# Mutating a nanobody against protein piccolo

Target, protein piccolo: MGEIKIALKKEIKTEGDQLVLEILQCRNITYKFKSPDHLPDLYVKLYVVNIATQKRIIKKKTRVCRHDREPSFNETFRFCMNPAGHSLQLFLVSNAGKFVKKTLIGEAYVWLDKVDLRKRVVSWHKLLASTAQIHS

Starting nanobody, numbered sequentially along the chain: QVQLQESGGGLVQAGGSLRLSCKASGIILSILMVTWYRQAPGKERELVALIYPGNPPYTVDSVKGRFTISRDNVQNTVYLEMNNLKPEDTAVYYCNAKLGFLGPPYWGQGTQVTVSS

This is the structural model for those sequences.
């Protein structure tokens, strides 16, 4: 359903380690909107999940990028946590309005244990199709 | 109707190997997040390995290098290869499947693995 570009690193600070996540941009969105000239309002919802328990320990979302099929968010999120044993879940969401159910465009799942967080790692991830409803 | 059936459990000596299978009917495993869990007596269910489309397979640290999860799309089956088994691997092993992370979970009935010293 498209691709999402993110950056990840771990920063060591006096008060403890931080996971730093940048939600950069999306491209090649192949979702079939209502019309071919429709320019969607898109945002990313994200969760950090403990893999062993499957519990979502962090929930965040980006600002809405309006009327853009290739949004650039360029948002940074910082979490005071140890990223070991955790995953990142990303959902690209179409915001159709305050009183309309939001549409899930696609999802990506990233194993934080498979990323070398000692340096800033920038990567594209495929957004896979999903039929699940998004809870706001 | 969705059904998951685990098989391949049994009694094995420490250092031995088993291959568990999770065969599905009524749902296609190749598009799902498929997870192996295990539960020893008196303990909580714990994740062991998972496979999700577009990602490499994942195993928890306690079984890394010993267990491998894989998928056979033709047979609609997910496997857990277990090598160098230890007594602490003794548990009932469960297969779980979900459509993405937000989908409803489907569970098998479990298969017993017993590793003798």
């Amino acid at each position: 359903m498209g691709e999402i570009k993110i950056a990840l690193k771990k920063e060591i600070k006096t008060e403890g380690d931080q996971l730093v996540l940048e939600i950069l941009q999306c491209r090649n969105i192949t979702y079939k909107f209502k019309s071919p000239d429709h320019l969607p309002d898109l945002y990313v919802k994200l969760y950090v999940v403990n893999i062993a328990t499957q519990k979502r320990i962090i929930k965040k979302k980006t600002r809405v990028c309006r009327h853009d099929r290739e949004p650039s968010f360029n948002e940074t999120f910082r979490f005071c946590m140890n990223p070991a044993g955790h995953s990142l879940q990303l959902f690209l969401v179409s915001n159709a309005g305050k009183f309309v159910k939001k549409t899930l465009i696609g999802e990506a799942y990233v194993w934080l244990d498979k990323v070398d967080l000692r340096k800033r790692v920038v990567s594209w991830h495929k957004l896979l199709a999903s039929t699940a409803q998004i809870h706001s | 109707q969705v059904q998951l059936q685990e098989s391949g459990g049994g009694l094995v000596q420490a250092g031995g190997s088993l291959r568990l299978s999770c065969k599905a009917s009524g749902i296609i495993l190749s598009i799902l997040m498929v997870t192996w869990y295990r539960q020893a007596p008196g303990k909580e269910r714990e994740l062991v390995a998972l496979i999700y489309p577009g990602n490499p397979p994942y195993t928890v640290d306690s079984v890394k290098g010993r267990f491998t999860i894989s998928r056979d799309n033709v047979q609609n089956t997910v496997y857990l290869e277990m090598n160098n088994l230890k007594p602490e691997d003794t548990a009932v092993y469960y297969c779980n499947a979900k459509l993405g992370f937000l989908g409803p979970p489907y569970w098998g009935q479990g298969t017993q693995v017993t590793v003798s010293s």

All structures and effects below came from comparing computed models of the complex, and none was measured.

## Design 1: Tyr58Glu/Gly100Asp

In the starting binder, Tyr58 of CDR2 lay against target Ile51, Trp111 and Asp113 and hydrogen-bonded to that aspartate. Binder Gly100, in CDR3, only grazed target Glu107.

The model indicated that Tyr58Glu/Gly100Asp greatly weakened the interface, so the starting sequence remained the parent. No reliable pose emerged from which to read new contacts. Losing the aromatic ring and placing carboxylates near two acidic target residues were both plausible costs, but they could not be separated.

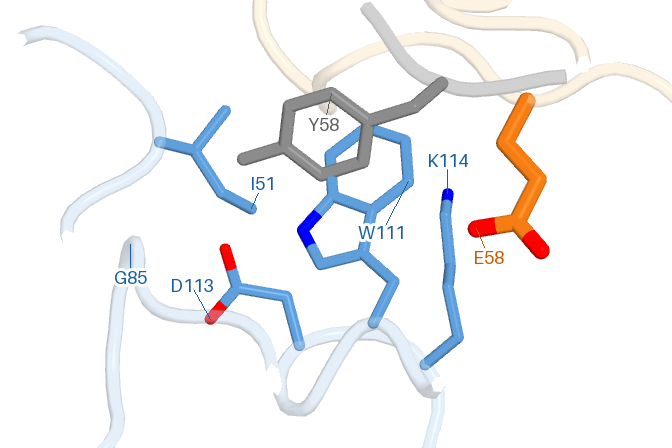
Tyr58Glu beside target Ile51, Trp111, Asp113 and Lys114, with the old side chain in gray, the new one in orange and the target's residues in blue. Each close-up shows one of several predicted models, with close polar atoms joined by dashes; the text counts only contacts that most of the models share.

## Design 2: Met33His/Tyr52Ile

Binder Met33, in CDR1, made marginal contact with target Gln54. Binder Tyr52, in CDR2, rested on target Tyr109, Trp111 and Leu128.

Following Met33His/Tyr52Ile, the nanobody was predicted to bind more tightly, and it became the parent. His33 brushed target Glu107, while Ile52 kept only target Tyr109. Binder Phe101 gained target Phe91 and Glu107, although binder Leu47 lost target Ile51 and Ala52, and binder Leu50 lost target Trp111. A smaller residue at 52 may have let the loops settle differently, but this design alone could not assign the gain to either mutation.

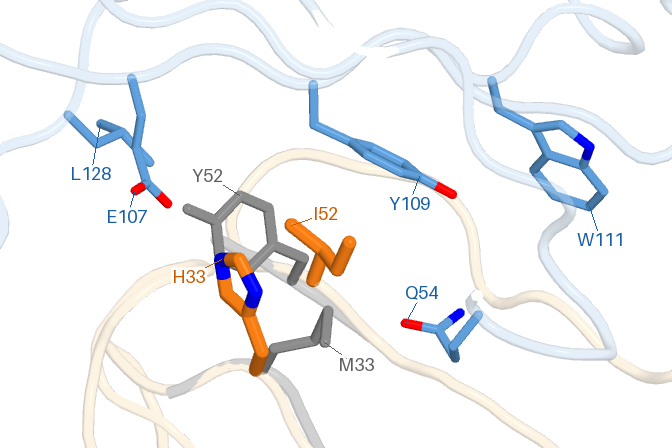
Met33His/Tyr52Ile with target Gln54, Glu107, Tyr109, Trp111 and Leu128.

## Design 3: Asn55Val

In the new parent, the polar CDR2 residue Asn55 leaned on target Tyr109.

With Asn55Val, predicted target engagement improved, and this mutation was carried forward too. The pose shifted, and Val55 met both target Tyr109 and Trp111. Binder His33 now reached that tyrosine, and binder Leu50 and Ile52 reached the tryptophan. In exchange, binder Pro56 lost its packing with target Trp111 and Lys114, and binder Leu99 drew back from target Thr131. A compact, nonpolar side chain probably suited the two aromatic rings better than an amide, which is costly to strip of water.

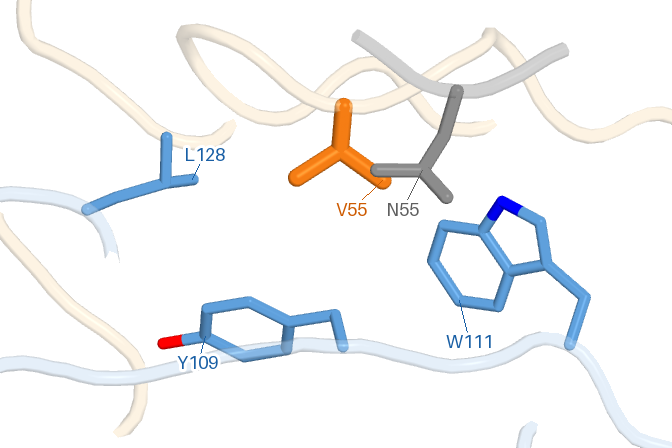
Asn55Val with target Tyr109, Trp111 and Leu128.

## Design 4: Ile52Tyr

This mutation restored the original tyrosine where the parent's Ile52 touched target Tyr109 and Trp111.

Ile52Tyr brought predicted binding down, and the parent was kept. Tyr52 contacted the same two rings. Binder Pro56 gained packing with target Trp111 and binder Val60 with target Ala52, while binder Phe101 traded target Val49 and Gln54 for Phe91. As a single mutation, this isolated a preference for isoleucine over tyrosine. The bulkier ring may have disturbed how the rest of the binder sat.

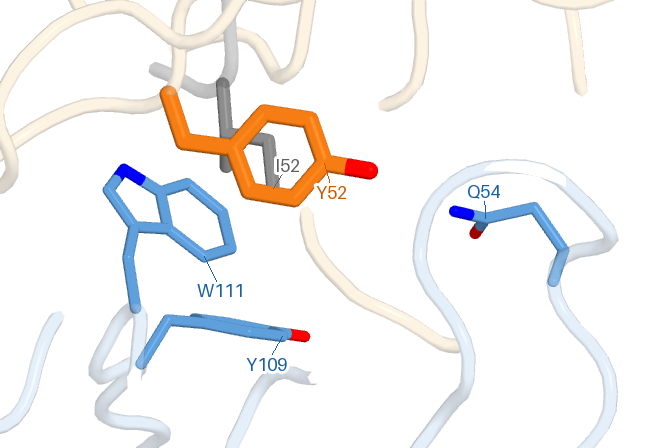
Ile52Tyr with target Gln54, Tyr109 and Trp111.

## Design 5: His33Ala/Gly54Asp

The parent's His33 sat against target Tyr109, and its Gly54, in CDR2, lightly touched target Leu128.

Introducing His33Ala/Gly54Asp was predicted to lower binding sharply, and the pair was dropped. The model could not place the binder with confidence. Alanine removed a ring that had met the target, while aspartate put charge near a leucine and restricted a flexible backbone position. Either change could have been responsible.

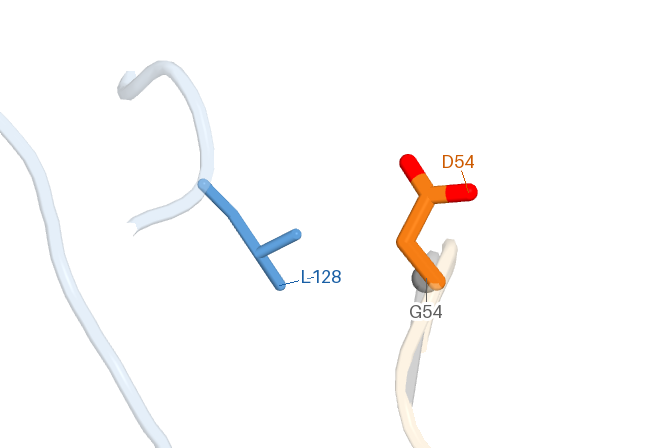
Gly54Asp near target Leu128, with the variant laid onto the parent's pose.

## Design 6: Phe101Leu

Binder Phe101, in CDR3, nestled among target Val49, Gln54, Arg56 and Gln89.

When Phe101Leu was assessed, the binder fell far short of the parent in the model and was set aside. Leu101 retained target Arg56 and Gln89 but lost Val49 and Gln54. Hydrophobicity alone appeared insufficient: a broad, flat ring probably spanned this patch in a way that a shorter, branched chain could not.

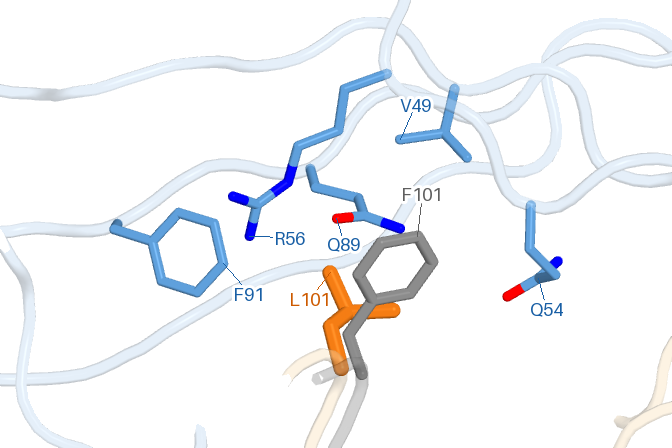
Phe101Leu with target Val49, Gln54, Arg56, Gln89 and Phe91.

## Design 7: Leu29Val/Ile52Tyr

Binder Leu29, in CDR1, had no consistent contact with piccolo, whereas binder Ile52 lay on target Tyr109 and Trp111.

According to the model, Leu29Val/Ile52Tyr weakened the interface, and the parent stood. Val29 found no lasting partner. Tyr52 kept both aromatic neighbors and added a hydrogen bond to target Gln54. The outcome resembled that of Ile52Tyr alone, suggesting that the tyrosine was again the liability and that an extra hydrogen bond did not offset it.

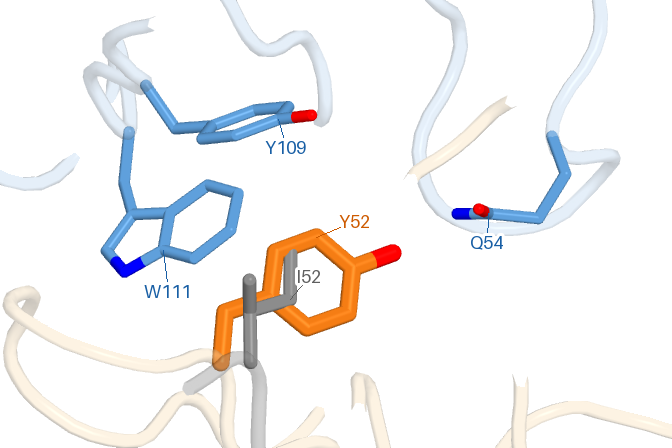
Ile52Tyr shown among target Gln54, Tyr109 and Trp111.

## Design 8: Ile31Arg/Val34Thr

Neither Ile31 nor Val34, both in the binder's CDR1, made persistent contact with the target.

After Ile31Arg/Val34Thr, the nanobody was expected to bind about as tightly as the parent, which was retained. Arg31 just reached target Thr131, and Thr34 formed no stable contact. These positions probably lay too far from the core of the interface for added polarity to matter much.

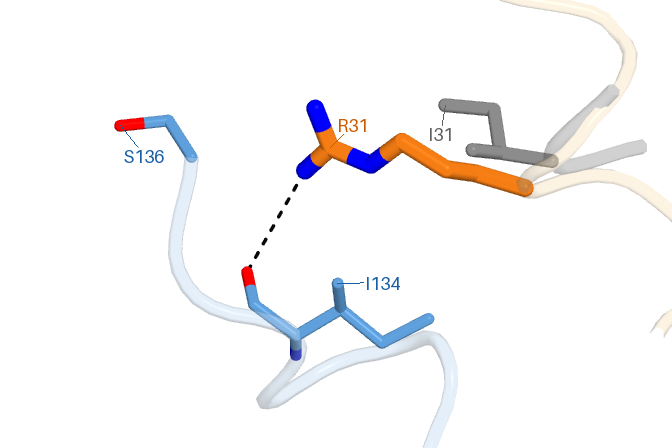
Ile31Arg with target Ile134 and Ser136.

## Design 9: Ile52Tyr/Val55Ser

In the parent, Ile52 and Val55 each pressed against target Tyr109 and Trp111.

The computed effect of Ile52Tyr/Val55Ser was a large reduction in target engagement, and neither mutation was kept. The pose moved, and both new residues held target Tyr109 but lost Trp111, although Tyr52 hydrogen-bonded to target Gln54. Binder His33 left target Tyr109, and binder Leu50 left target Trp111. Binder Pro56 exchanged its backbone hydrogen bond to that tryptophan for packing against it and target Lys114, while binder Leu99 met target Ser130.

Because the loss exceeded that from Ile52Tyr alone, serine probably added to the damage. Like asparagine, it offered the target's rings less nonpolar surface than valine did.

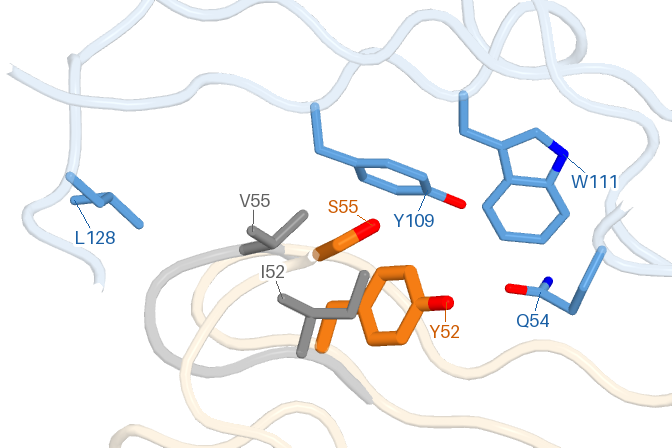
Ile52Tyr/Val55Ser with target Gln54, Tyr109, Trp111 and Leu128.

## Design 10: Leu102Phe

Binder Leu102, in CDR3, made only a glancing contact with target Arg56.

With Leu102Phe on the binder, modelled binding went down, so leucine stayed. Phe102 reached target Tyr47, Phe91 and Ile134, and the neighboring binder Phe101 gained target Phe91 but lost Gln54. The added contacts did not explain the decline, though the new ring may have drawn Phe101 out of a more favorable position.

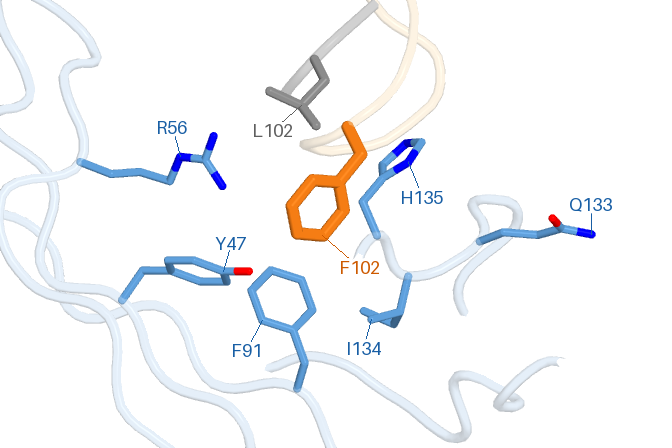
Leu102Phe with target Tyr47, Arg56, Phe91 and Ile134.

## Design 11: Pro53Ile/Phe101Ile

Binder Pro53, in CDR2, skimmed target Leu128, while binder Phe101 covered target Val49, Gln54, Arg56 and Gln89.

Introducing Pro53Ile/Phe101Ile lowered predicted binding greatly, and the parent was unchanged. Ile53 had the same faint contact as proline, but Ile101 kept only target Gln89. Loss of the ring was a likely cause, given the result with Phe101Leu, although removing a rigid proline could also have contributed.

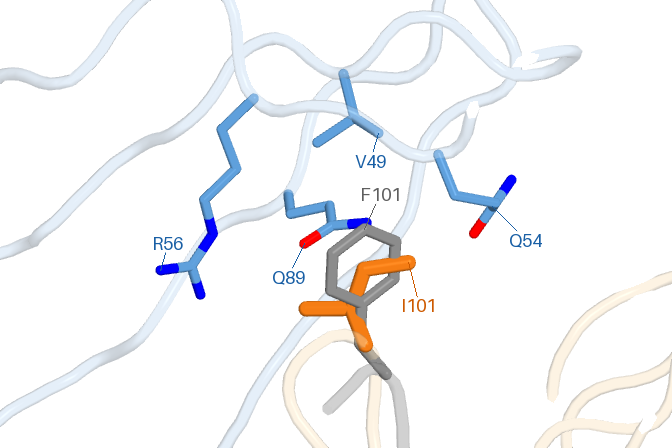
Phe101Ile with target Val49, Gln54, Arg56 and Gln89.

## Design 12: Ile52Tyr/Tyr58Arg

Binder Ile52 contacted target Tyr109 and Trp111. Binder Tyr58 lay along target Ile51, Trp111, Asp113 and Lys114, with a hydrogen bond to the aspartate.

On assessment, Ile52Tyr/Tyr58Arg badly underperformed the parent in the prediction and was discarded. No trustworthy pose was obtained. Ile52Tyr alone had been less harmful, which pointed to an added cost at 58. Arginine could in principle pair with target Asp113, but it would also approach target Lys114, and it probably could not reproduce the packing of a tyrosine ring.

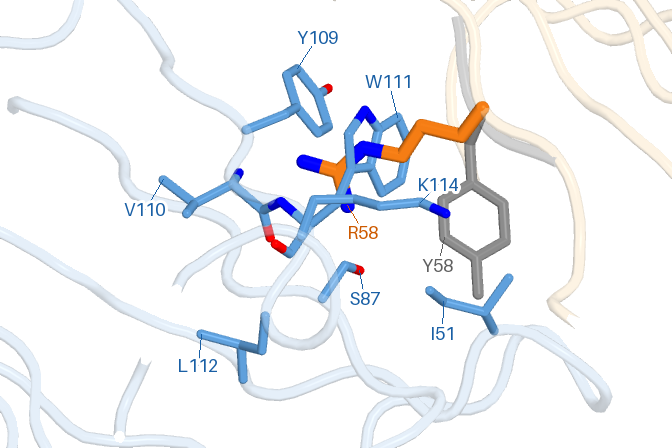
Tyr58Arg near target Ile51, Tyr109, Trp111 and Lys114, with the variant laid onto the parent's pose.

## Design 13: Leu99Ile

The parent's Leu99, in CDR3, was only just in contact with target Thr131.

The model suggested that Leu99Ile left the interface about as strong as before, and the parent was kept. Ile99 had no regular partner on the target. Exchanging similar side chains at the rim of the site presumably put little at stake.

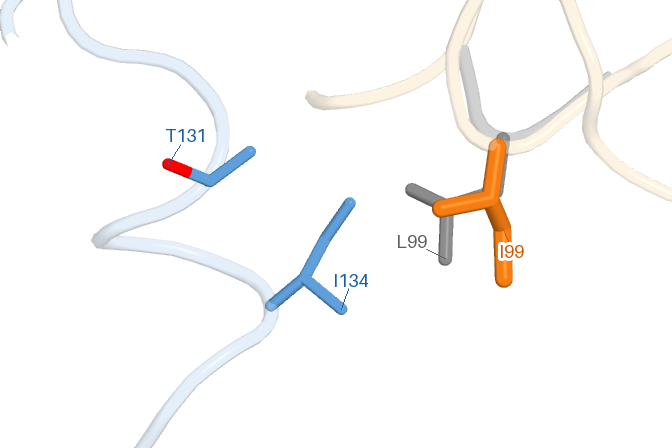
Leu99Ile with target Thr131 and Ile134.

## Design 14: Leu99Tyr/Phe101Met

These mutations replaced binder Leu99, which brushed target Thr131, and binder Phe101, which bridged target Val49, Gln54, Arg56 and Gln89.

Following Leu99Tyr/Phe101Met, the nanobody was predicted to bind much less tightly and was not taken forward. Tyr99 lay against target Thr131 and His135 and hydrogen-bonded to the histidine, and binder Leu47 gained target Ala52. Met101, however, held only target Gln89. The peripheral gains apparently could not compensate for exchanging a rigid ring for a flexible chain.

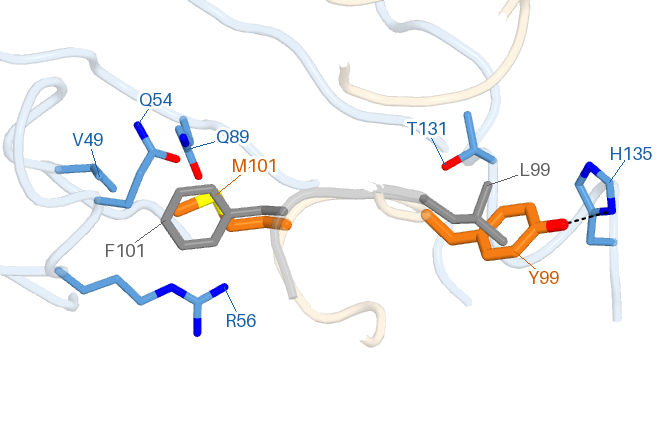
Leu99Tyr/Phe101Met with target Val49, Gln54, Arg56, Gln89, Thr131 and His135.

## Design 15: Lys98His/Phe101His

Binder Lys98, in CDR3, had no sustained target contact. Binder Phe101 occupied the patch formed by target Val49, Gln54, Arg56 and Gln89.

Predicted target engagement was much reduced by Lys98His/Phe101His, and the parent was retained. His98 stayed out of the interface, and His101 merely grazed target Arg56, although binder Leu99 and Leu102 settled against target Thr131 and Ala132, respectively. Histidine is aromatic, but it was probably too small and polar to replace phenylalanine. A contribution from position 98 could not be excluded.

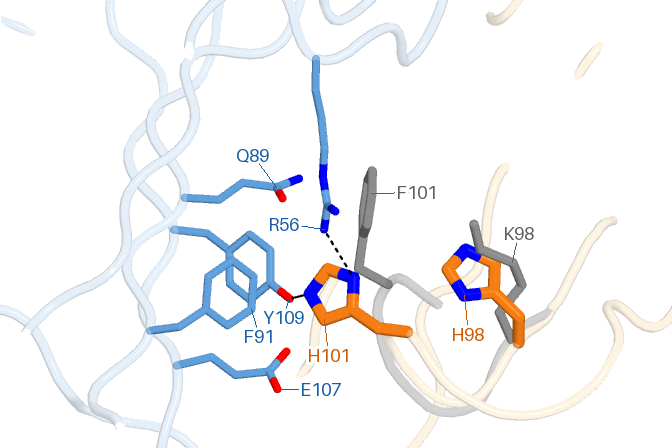
Lys98His/Phe101His with target Arg56, Gln89, Phe91, Glu107 and Tyr109, with the parent laid onto the new pose.

## The resulting design: Met33His/Tyr52Ile/Asn55Val

Design 3 was the best overall. It was predicted to bind far better than the starting nanobody, with moderate confidence in the modelled interface.

Final sequence: QVQLQESGGGLVQAGGSLRLSCKASGIILSILHVTWYRQAPGKERELVALIIPGVPPYTVDSVKGRFTISRDNVQNTVYLEMNNLKPEDTAVYYCNAKLGFLGPPYWGQGTQVTVSS

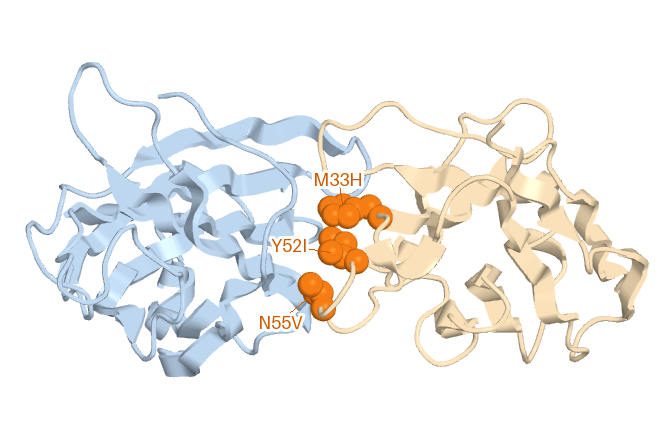
The whole final complex, with piccolo in pale blue, the nanobody in pale orange and its His33, Ile52 and Val55 side chains as orange spheres.

## What piccolo wanted from a binder

The predictions favored compact, nonpolar CDR2 side chains against target Tyr109 and Trp111. Isoleucine was preferred to tyrosine at binder position 52, and valine to asparagine, and probably serine, at 55. Binder His33, Leu50 and the backbone of Pro56 also engaged these rings, although their separate contributions were not tested.

Two aromatic binder residues appeared to anchor the rest of the interface. Phe101 spanned target Val49, Gln54, Arg56 and Gln89, and every design that replaced it fared far worse, though only leucine was tested alone. Tyr58 combined packing around target Ile51 and Trp111 with a hydrogen bond to target Asp113. Both designs that put a charge there lost a reliable pose, each in the company of a second mutation.

The predictions therefore favored keeping both rings and avoiding extra bulk at binder positions 52 and 102 or polarity at 55. More tentatively, they argued against charge at 58 and acidic residues at 54 or 100. Binder positions 31, 34 and 99 tolerated some change without benefit, and new peripheral contacts or hydrogen bonds did not pay when the central packing suffered.